Antibody Fv variants against a Mesorhizobium DUF3606 domain-containing protein

Target, the DUF3606 domain-containing protein (residues unprefixed): MRPAVGSHGRDIRKMTDEQEKPPAATDDVVRRLVNKTGITEAQARELVAFLGRNNWTSLLREARILNPKP

Starting Fv (heavy chain H: and light chain L:, each numbered sequentially): VH: QVQLVQSGAEVKKPGASVKVSCKASGYTFLDSIMHWVRQAPGQGLEWMGRISVRFGTTKYAPRLQDRVTMTRDTSTSTVYMELSSLRSEDTAVYYCARWVFFGNINEYVWGQGTTVTVSS VL: DVVMTQSPLSLPVTLGQPASISCKSSQSLQDDDLPAWLNWFQQRPGQSPRRLIYKASNRDSGVPDRFSGSGSGTDFTLKISRVEAEDVGVYYCMQDFHIPYTFGQGTRLEIK

Folding the sequences together gives this model.
């Protein structure tokens, strides 16, 4: 059974001056992930959306799978 | 409660291919990494590969990478595993397994298994 | 490939007594000081495997608290504080840090 469909399942947030807080913490995690692993900023943002910015251990593992070091 | 339902048993001849499906129930399909694991009769577990549903990217066990293909169909919440050039040693129960990632949630669910028998 | 070595491979246990299973990996399962990517699975006769423990020591939802996991680096242990009849089955450790992901050979737990 899926949760209620329609407006419940989806929030499209625009990069605007609306009550958005705190993009700096997400941007910091994205930057750290890119610097640590060499993935693109777009890839890092998708992983953070997928796993959450507080799940560093999983973010790091998935990023290294996307860009393994030789 | 999340469930994975796999396609039915298959009997194949050597040299053929098999395609096993794994249908996920629930609204979290895109947030899943789906794995395939097989178990030959009386033996342990062997990881075959994984697919990130969101990205469509795959990683395969090197021993199988020339013969295995994993795909997903987001419109039906289904992943597929295809194993080609079948041999008798590919006789096994094939399991799909799903990790679900939501914030602090880390869940791992197994399908019921699909028996594939390769015999001449 | 990372080799996962379990001991013992056969574990007969008297009901109500503790049980302990060792799992050793040929490579570290940790990135930095982060939790190790080590899982424990239980497979009861005729059933699909079920995860008991993830990241070395985290009990999965619905798993009784008599099951506990510990360890880091390359050395890991699953303990059952008081074995019950329903615990019969094969226990596998599994690492999901290095591709390909690999399982131990399994430990068959039996009552006696």
């Amino acid at each position: 059974m899926r949760p209620a469909v329609g407006s419940h399942g989806r929030d499209i947030r625009k990069m605007t001056d609306e009550q958005e807080k705190p993009p700096a913490a997400t941007d910091d995690v994205v930057r750290r992930l890119v610097n640590k692993t060499g993935i693109t900023e777009a890839q890092a943002r998708e992983l953070v959306a997928f796993l959450g910015r507080n799940n560093w251990t999983s973010l790091l593992r998935e990023a290294r799978i996307l860009n393994p070091k030789p | 409660q999340v469930q994975l339902v796999q396609s039915g048993a298959e009997v194949k001849k050597p040299g053929a291919s098999v395609k096993v499906s794994c249908k996920a129930s629930g609204y979290t399909f895109l947030d899943s990494i789906m794995h395939w694991v097989r178990q030959a009769p009386g033996q342990g577990l062997e990881w075959m590969g994984r697919i990130s549903v969101r990205f469509g990217t795959t990683k395969y066990a090197p021993r199988l990478q020339d013969r295995v293909t994993m795909t997903r169909d987001t419109s039906t919440s289904t992943v597929y595993m295809e194993l080609s050039s079948l041999r008798s040693e590919d006789t096994a129960v094939y399991y799909c397994a799903r990790w679900v990632f939501f914030g602090n949630i880390n869940e791992y669910v197994w399908g019921q298994g699909t028996t594939v028998t390769v015999s001449s | 490939d990372v080799v996962m070595t379990q001991s013992p491979l056969s574990l007969p246990v008297t009901l109500g007594q503790p049980a302990s299973i060792s799992c050793k990996s040929s490579q570290s399962l940790q990135d930095d000081d982060l939790p190790a990517w080590l899982n424990w699975f239980q497979q009861r006769p005729g059933q699909s495997p079920r995860r008991l423990i993830y990241k070395a020591s985290n009990r999965d939802s619905g798993v009784p608290d008599r099951f506990s996991g510990s360890g880091s680096g390359t050395d890991f242990t699953l303990k059952i504080s008081r074995v019950e009849a329903e615990d019969v089955g094969v226990y596998y450790c599994m690492q999901d840090f290095h591709i390909p992901y690999t399982f131990g050979q399994g430990t068959r737990l039996e009552i006696k």

All structures and outcomes here were computed rather than measured, with each effect judged by comparing predicted interfaces.

1. Between the starting design and the L:L34->A/L:D96->S mutant, the better predicted binder was by far the start, which remained the incumbent. In CDR-L1, L:L34 had rested against W56 and T57, while L:D96 in CDR-L3 had held R61 through a salt bridge and a backbone hydrogen bond. The mutant could not be placed reliably. Lost packing, lost charge pairing or both may have been responsible.

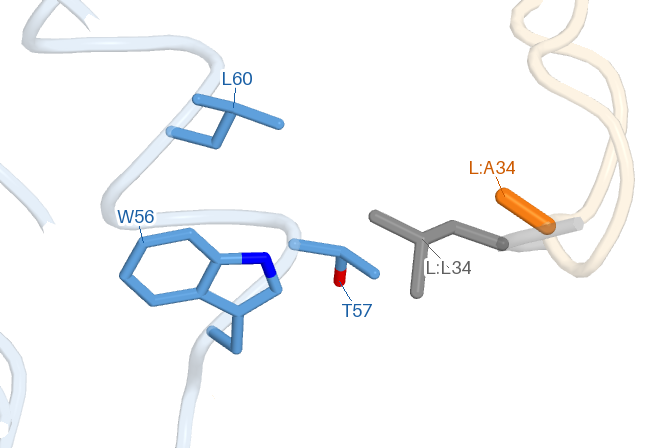
L:L34->A beside W56, T57 and L60, with the old side chain gray, the new one orange and target residues blue. Throughout, dashed lines are the polar contacts of just the one model drawn; only those that persist from model to model count as bonds in the text.

2. The replacement modeled here was L:W37->S, and it appeared to impair binding severely. This CDR-L1 tryptophan had lain across T57, S58 and R61 on a target helix. No dependable pose emerged with serine, which was probably too small to cover the same surface.

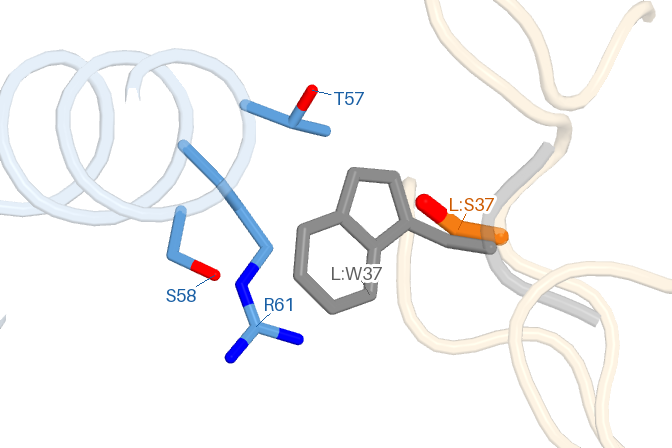
L:W37->S with T57, S58 and R61, the mutant laid onto the earlier design's pose.

3. After H:I33->L/H:K59->G, the Fv was predicted to bind much more loosely. H:I33 in CDR-H1 had only grazed E62, and H:K59 in CDR-H2 had leaned on I65. The mutant's placement was uncertain. Glycine removed the lysine's aliphatic stem and leucine moved a branch point, but their effects could not be separated.

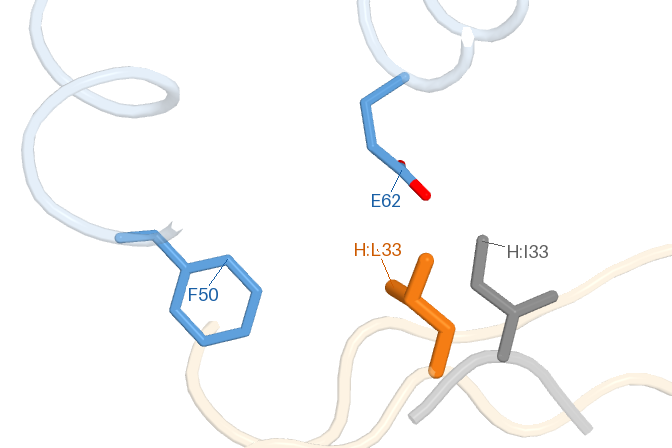
H:I33->L shown with target residues F50 and E62.

4. Of the incumbent and the H:R54->Q/L:D32->K mutant, the incumbent was the better predicted binder. H:R54 in CDR-H2 had paired with E46 and packed against F50, and L:D32 in CDR-L1 had formed a salt bridge with K36. The mutant gave no trustworthy pose. Neutralizing the partner of E46 and putting a positive charge near K36 were both plausible costs.

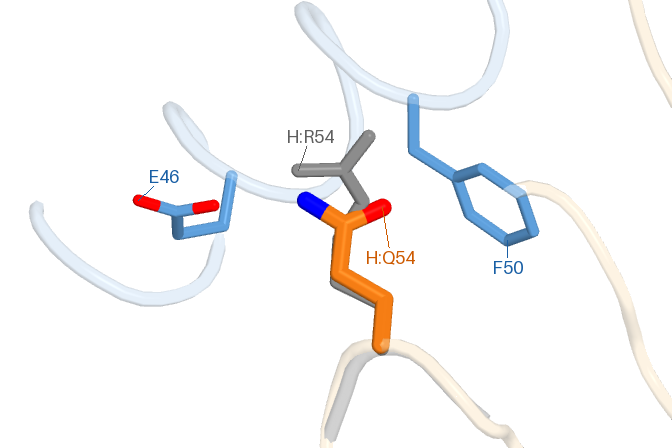
H:R54->Q with E46 and F50, the mutant superimposed on the earlier design's pose.

5. Modeling H:T57->A suggested impaired binding. This CDR-H2 threonine had made only glancing contact with target L66, and the alanine mutant had no well-defined placement. So marginal a contact did not explain the loss.

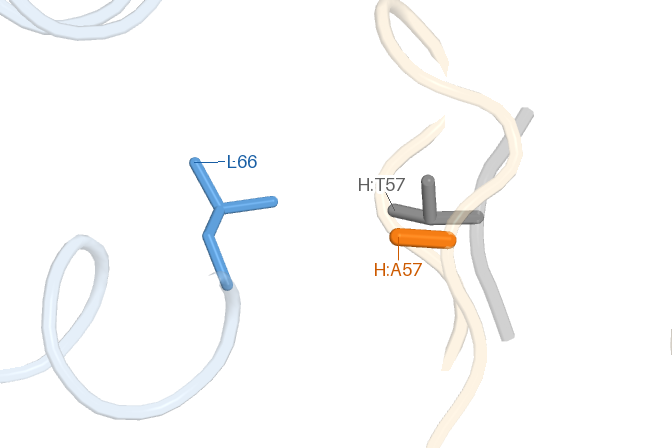
H:T57->A shown with target residue L66.

6. With H:G103->S, the Fv was expected to bind more loosely. The CDR-H3 glycine had just brushed L51 and N55, and the mutant's pose was unresolved. The loop may have needed glycine's backbone freedom or lacked room for a side chain, though the contacts established neither.

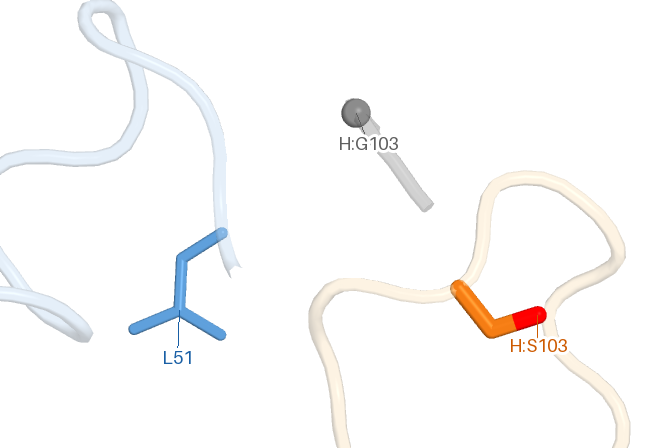
H:G103->S near L51, the mutant laid onto the earlier design's pose.

7. Between the incumbent and the H:R54->V mutant, predicted binding favored the incumbent. Valine could not reproduce the arginine's salt bridge to E46 and had less reach toward F50, and no reliable complex was obtained. As with the glutamine in mutant 4, a shorter, neutral side chain seemed a poor substitute, and here the replacement stood alone.

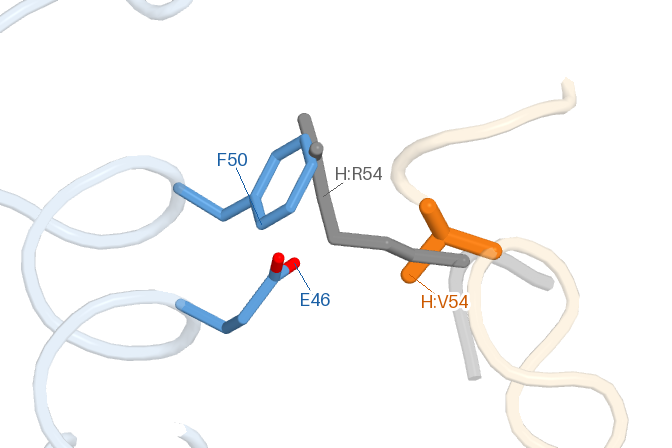
H:R54->V shown with E46 and F50.

8. The pair modeled in this case was H:T57->K/L:L34->S, and it appeared to weaken binding. Lysine brought length and charge to a position that had skimmed L66, while serine replaced the leucine that had covered W56 and target T57. With no secure pose, the loss could not be assigned to either replacement.

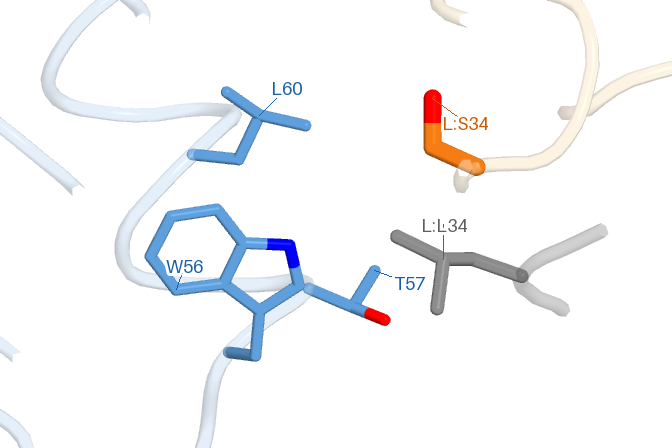
L:L34->S shown with target residues W56, T57 and L60.

9. After L:L34->G, looser binding was predicted. Glycine left no side chain to meet W56 and T57, and the mutant's position on the target was uncertain. This single replacement suggested that the leucine's hydrophobic bulk mattered, consistent with the alanine and serine double mutants.

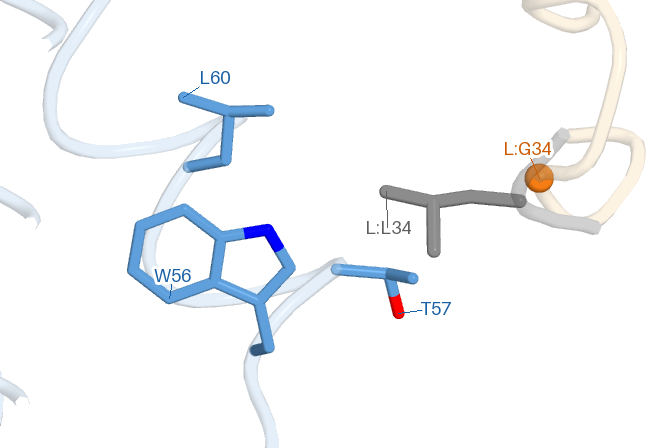
L:L34->G beside W56, T57 and L60.

10. Of the incumbent and the H:S52->I mutant, the better predicted binder was the mutant. The CDR-H2 serine had made no persistent target contact, whereas isoleucine packed against F50. Covering that aromatic ring with a nonpolar side chain apparently outweighed the loss of packing between H:R50 and I65. The mutant became the incumbent.

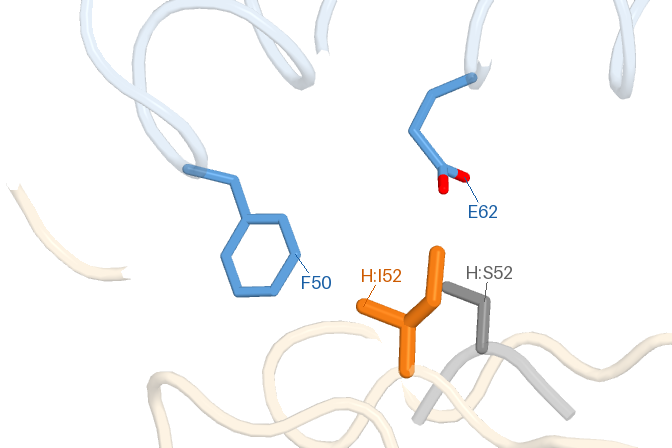
H:S52->I shown with F50 and E62.

11. Modeled on that background, L:D31->E appeared to enhance binding. The CDR-L1 aspartate had touched L60 and formed a salt bridge with R64. Glutamate kept these contacts and also paired with K36 and K69. Its extra methylene probably carried the same charge farther into this basic cluster. The replacement was carried forward.

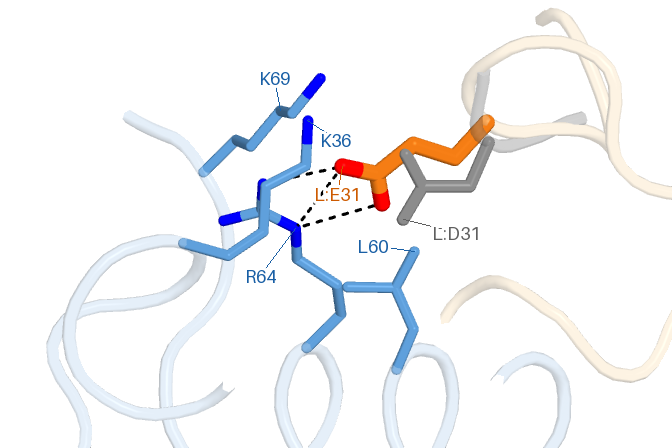
L:D31->E with K36, L60, R64 and K69, the old binder laid onto the new pose.

12. After H:I52->T/L:I99->M, the Fv was predicted to bind more loosely, and the incumbent stayed. Threonine still met F50, and methionine in CDR-L3 still met I65, as the isoleucines had. The pose shifted, however, and H:F101 traded packing against S58 for F50. A poorer hydrophobic fit at either replaced position was possible, but the contacts did not single out a cause.

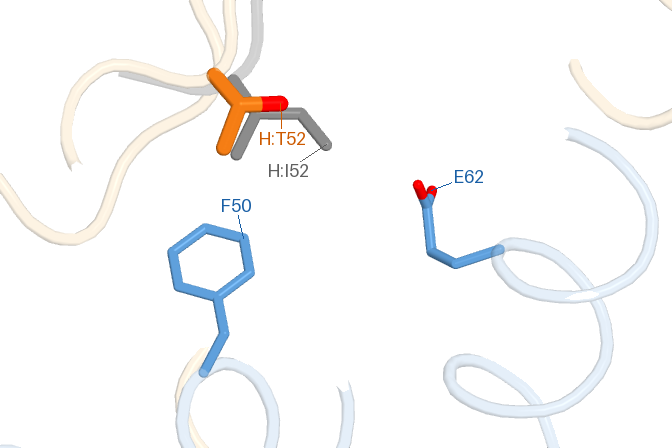
H:I52->T shown with F50 and E62.

13. Between the incumbent and the H:W99->E mutant, predicted binding favored the mutant. The CDR-H3 tryptophan had rested against R61, and glutamate formed a salt bridge with it instead. H:F101 also gained a backbone hydrogen bond to N55, while L:F97 lost contact with R61. An acid plausibly suited this arginine, which also lay close to the like charge of H:R50. This mutant took over as incumbent.

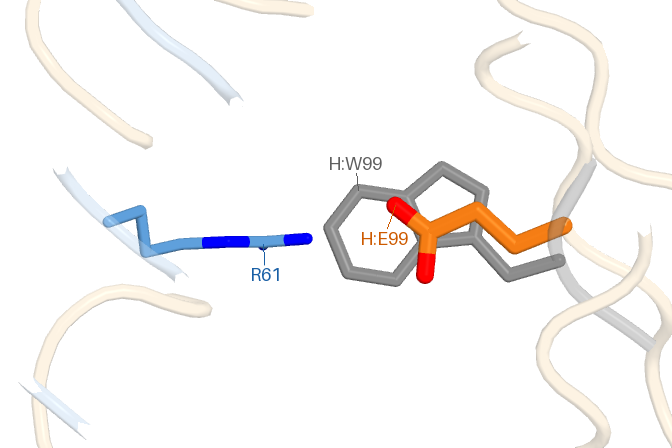
H:W99->E shown with target residue R61.

14. The replacements modeled here were H:F101->N/L:Y101->F, and together they appeared to strengthen binding. In CDR-H3, phenylalanine had packed against L51 and R61, with a backbone hydrogen bond to N55; asparagine hydrogen-bonded to N55 and S58. In CDR-L3, tyrosine had only skimmed R61 and I65, whereas phenylalanine settled against I65. H:R50 regained its packing with I65, as did L:F97 with R61. Better matching of polar and nonpolar surfaces was a reasonable explanation, though neither replacement was tested alone. Both were kept.

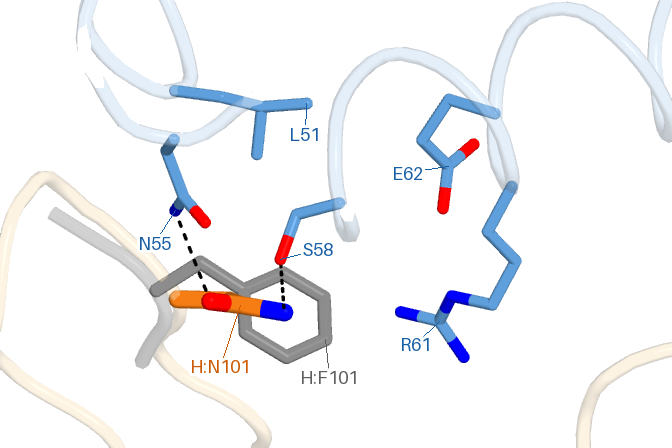
H:F101->N among L51, N55, S58, R61 and E62.

15. After H:F102->K, the Fv was expected to bind about as before. The CDR-H3 phenylalanine had covered F50, L51 and G52, and lysine retained F50 and L51, presumably through its aliphatic stem. L:F97 gained contact with R64, while H:N101 lost its hydrogen bond to N55. An aromatic ring seemed dispensable here, but the incumbent was retained.

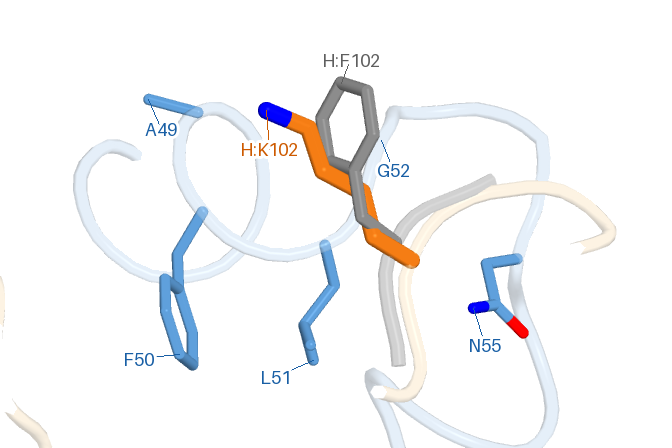
H:F102->K shown with A49, F50, L51, G52 and N55.

16. Of the incumbent and the L:E31->G mutant, the incumbent was the better predicted binder. Glutamate had bridged to K36, R64 and K69 and lain against L60, whereas glycine made no lasting contact. Its neighbors partly filled in: L:D32 packed against K36 and paired with R64, and L:L34 reached L60. That apparently fell short of replacing the glutamate.

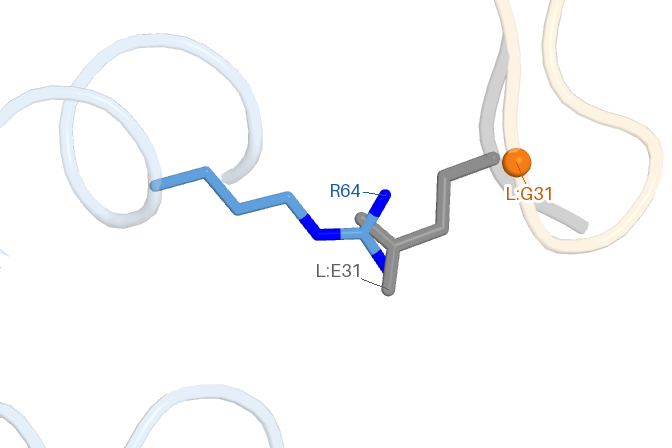
L:E31->G with R64, the old binder superimposed on the new pose.

The best design overall was mutant 14, carrying H:S52->I/H:W99->E/H:F101->N/L:D31->E/L:Y101->F. It was predicted to bind far better than the start, and its interface was modeled with confidence.

Final Fv: VH: QVQLVQSGAEVKKPGASVKVSCKASGYTFLDSIMHWVRQAPGQGLEWMGRIIVRFGTTKYAPRLQDRVTMTRDTSTSTVYMELSSLRSEDTAVYYCAREVNFGNINEYVWGQGTTVTVSS VL: DVVMTQSPLSLPVTLGQPASISCKSSQSLQEDDLPAWLNWFQQRPGQSPRRLIYKASNRDSGVPDRFSGSGSGTDFTLKISRVEAEDVGVYYCMQDFHIPFTFGQGTRLEIK

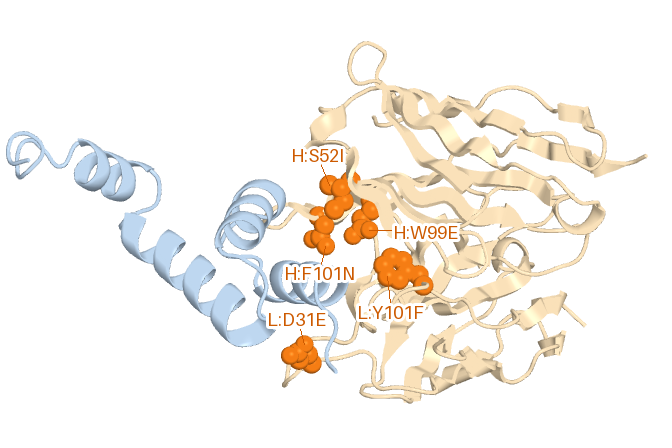
The whole final complex, with the target pale blue, the binder pale orange and side chains that differ from the start as orange spheres.

The predictions favored acidic side chains facing the target's basic residues: H:E99 and L:D96 at R61, L:D32 at K36, and L:E31, in preference to aspartate or glycine, among K36, R64 and K69. They also favored nonpolar cover, with H:I52 on F50, L:L34 on W56 and T57, and L:W37 across T57, S58 and R61. In the best model, H:I33, H:R54 and H:F55 added packing around F50, while H:R50 paired with E62 and joined H:K59, L:I99 and L:F101 around I65. CDR-H3 supplied hydrogen bonds from H:N101 to N55 and S58, and from the H:G103 backbone to L51 and N55. Support for H:N101 and L:F101 applied only to the pair, and H:F102 tolerated lysine.

The predictions argued against trimming L:W37, L:L34, L:E31, H:R54 or H:T57, and against serine in place of H:G103. Removing the charge of L:D96, reversing that of L:D32 and stripping the side chain from H:K59 also looked unfavorable, although each was seen only alongside another replacement.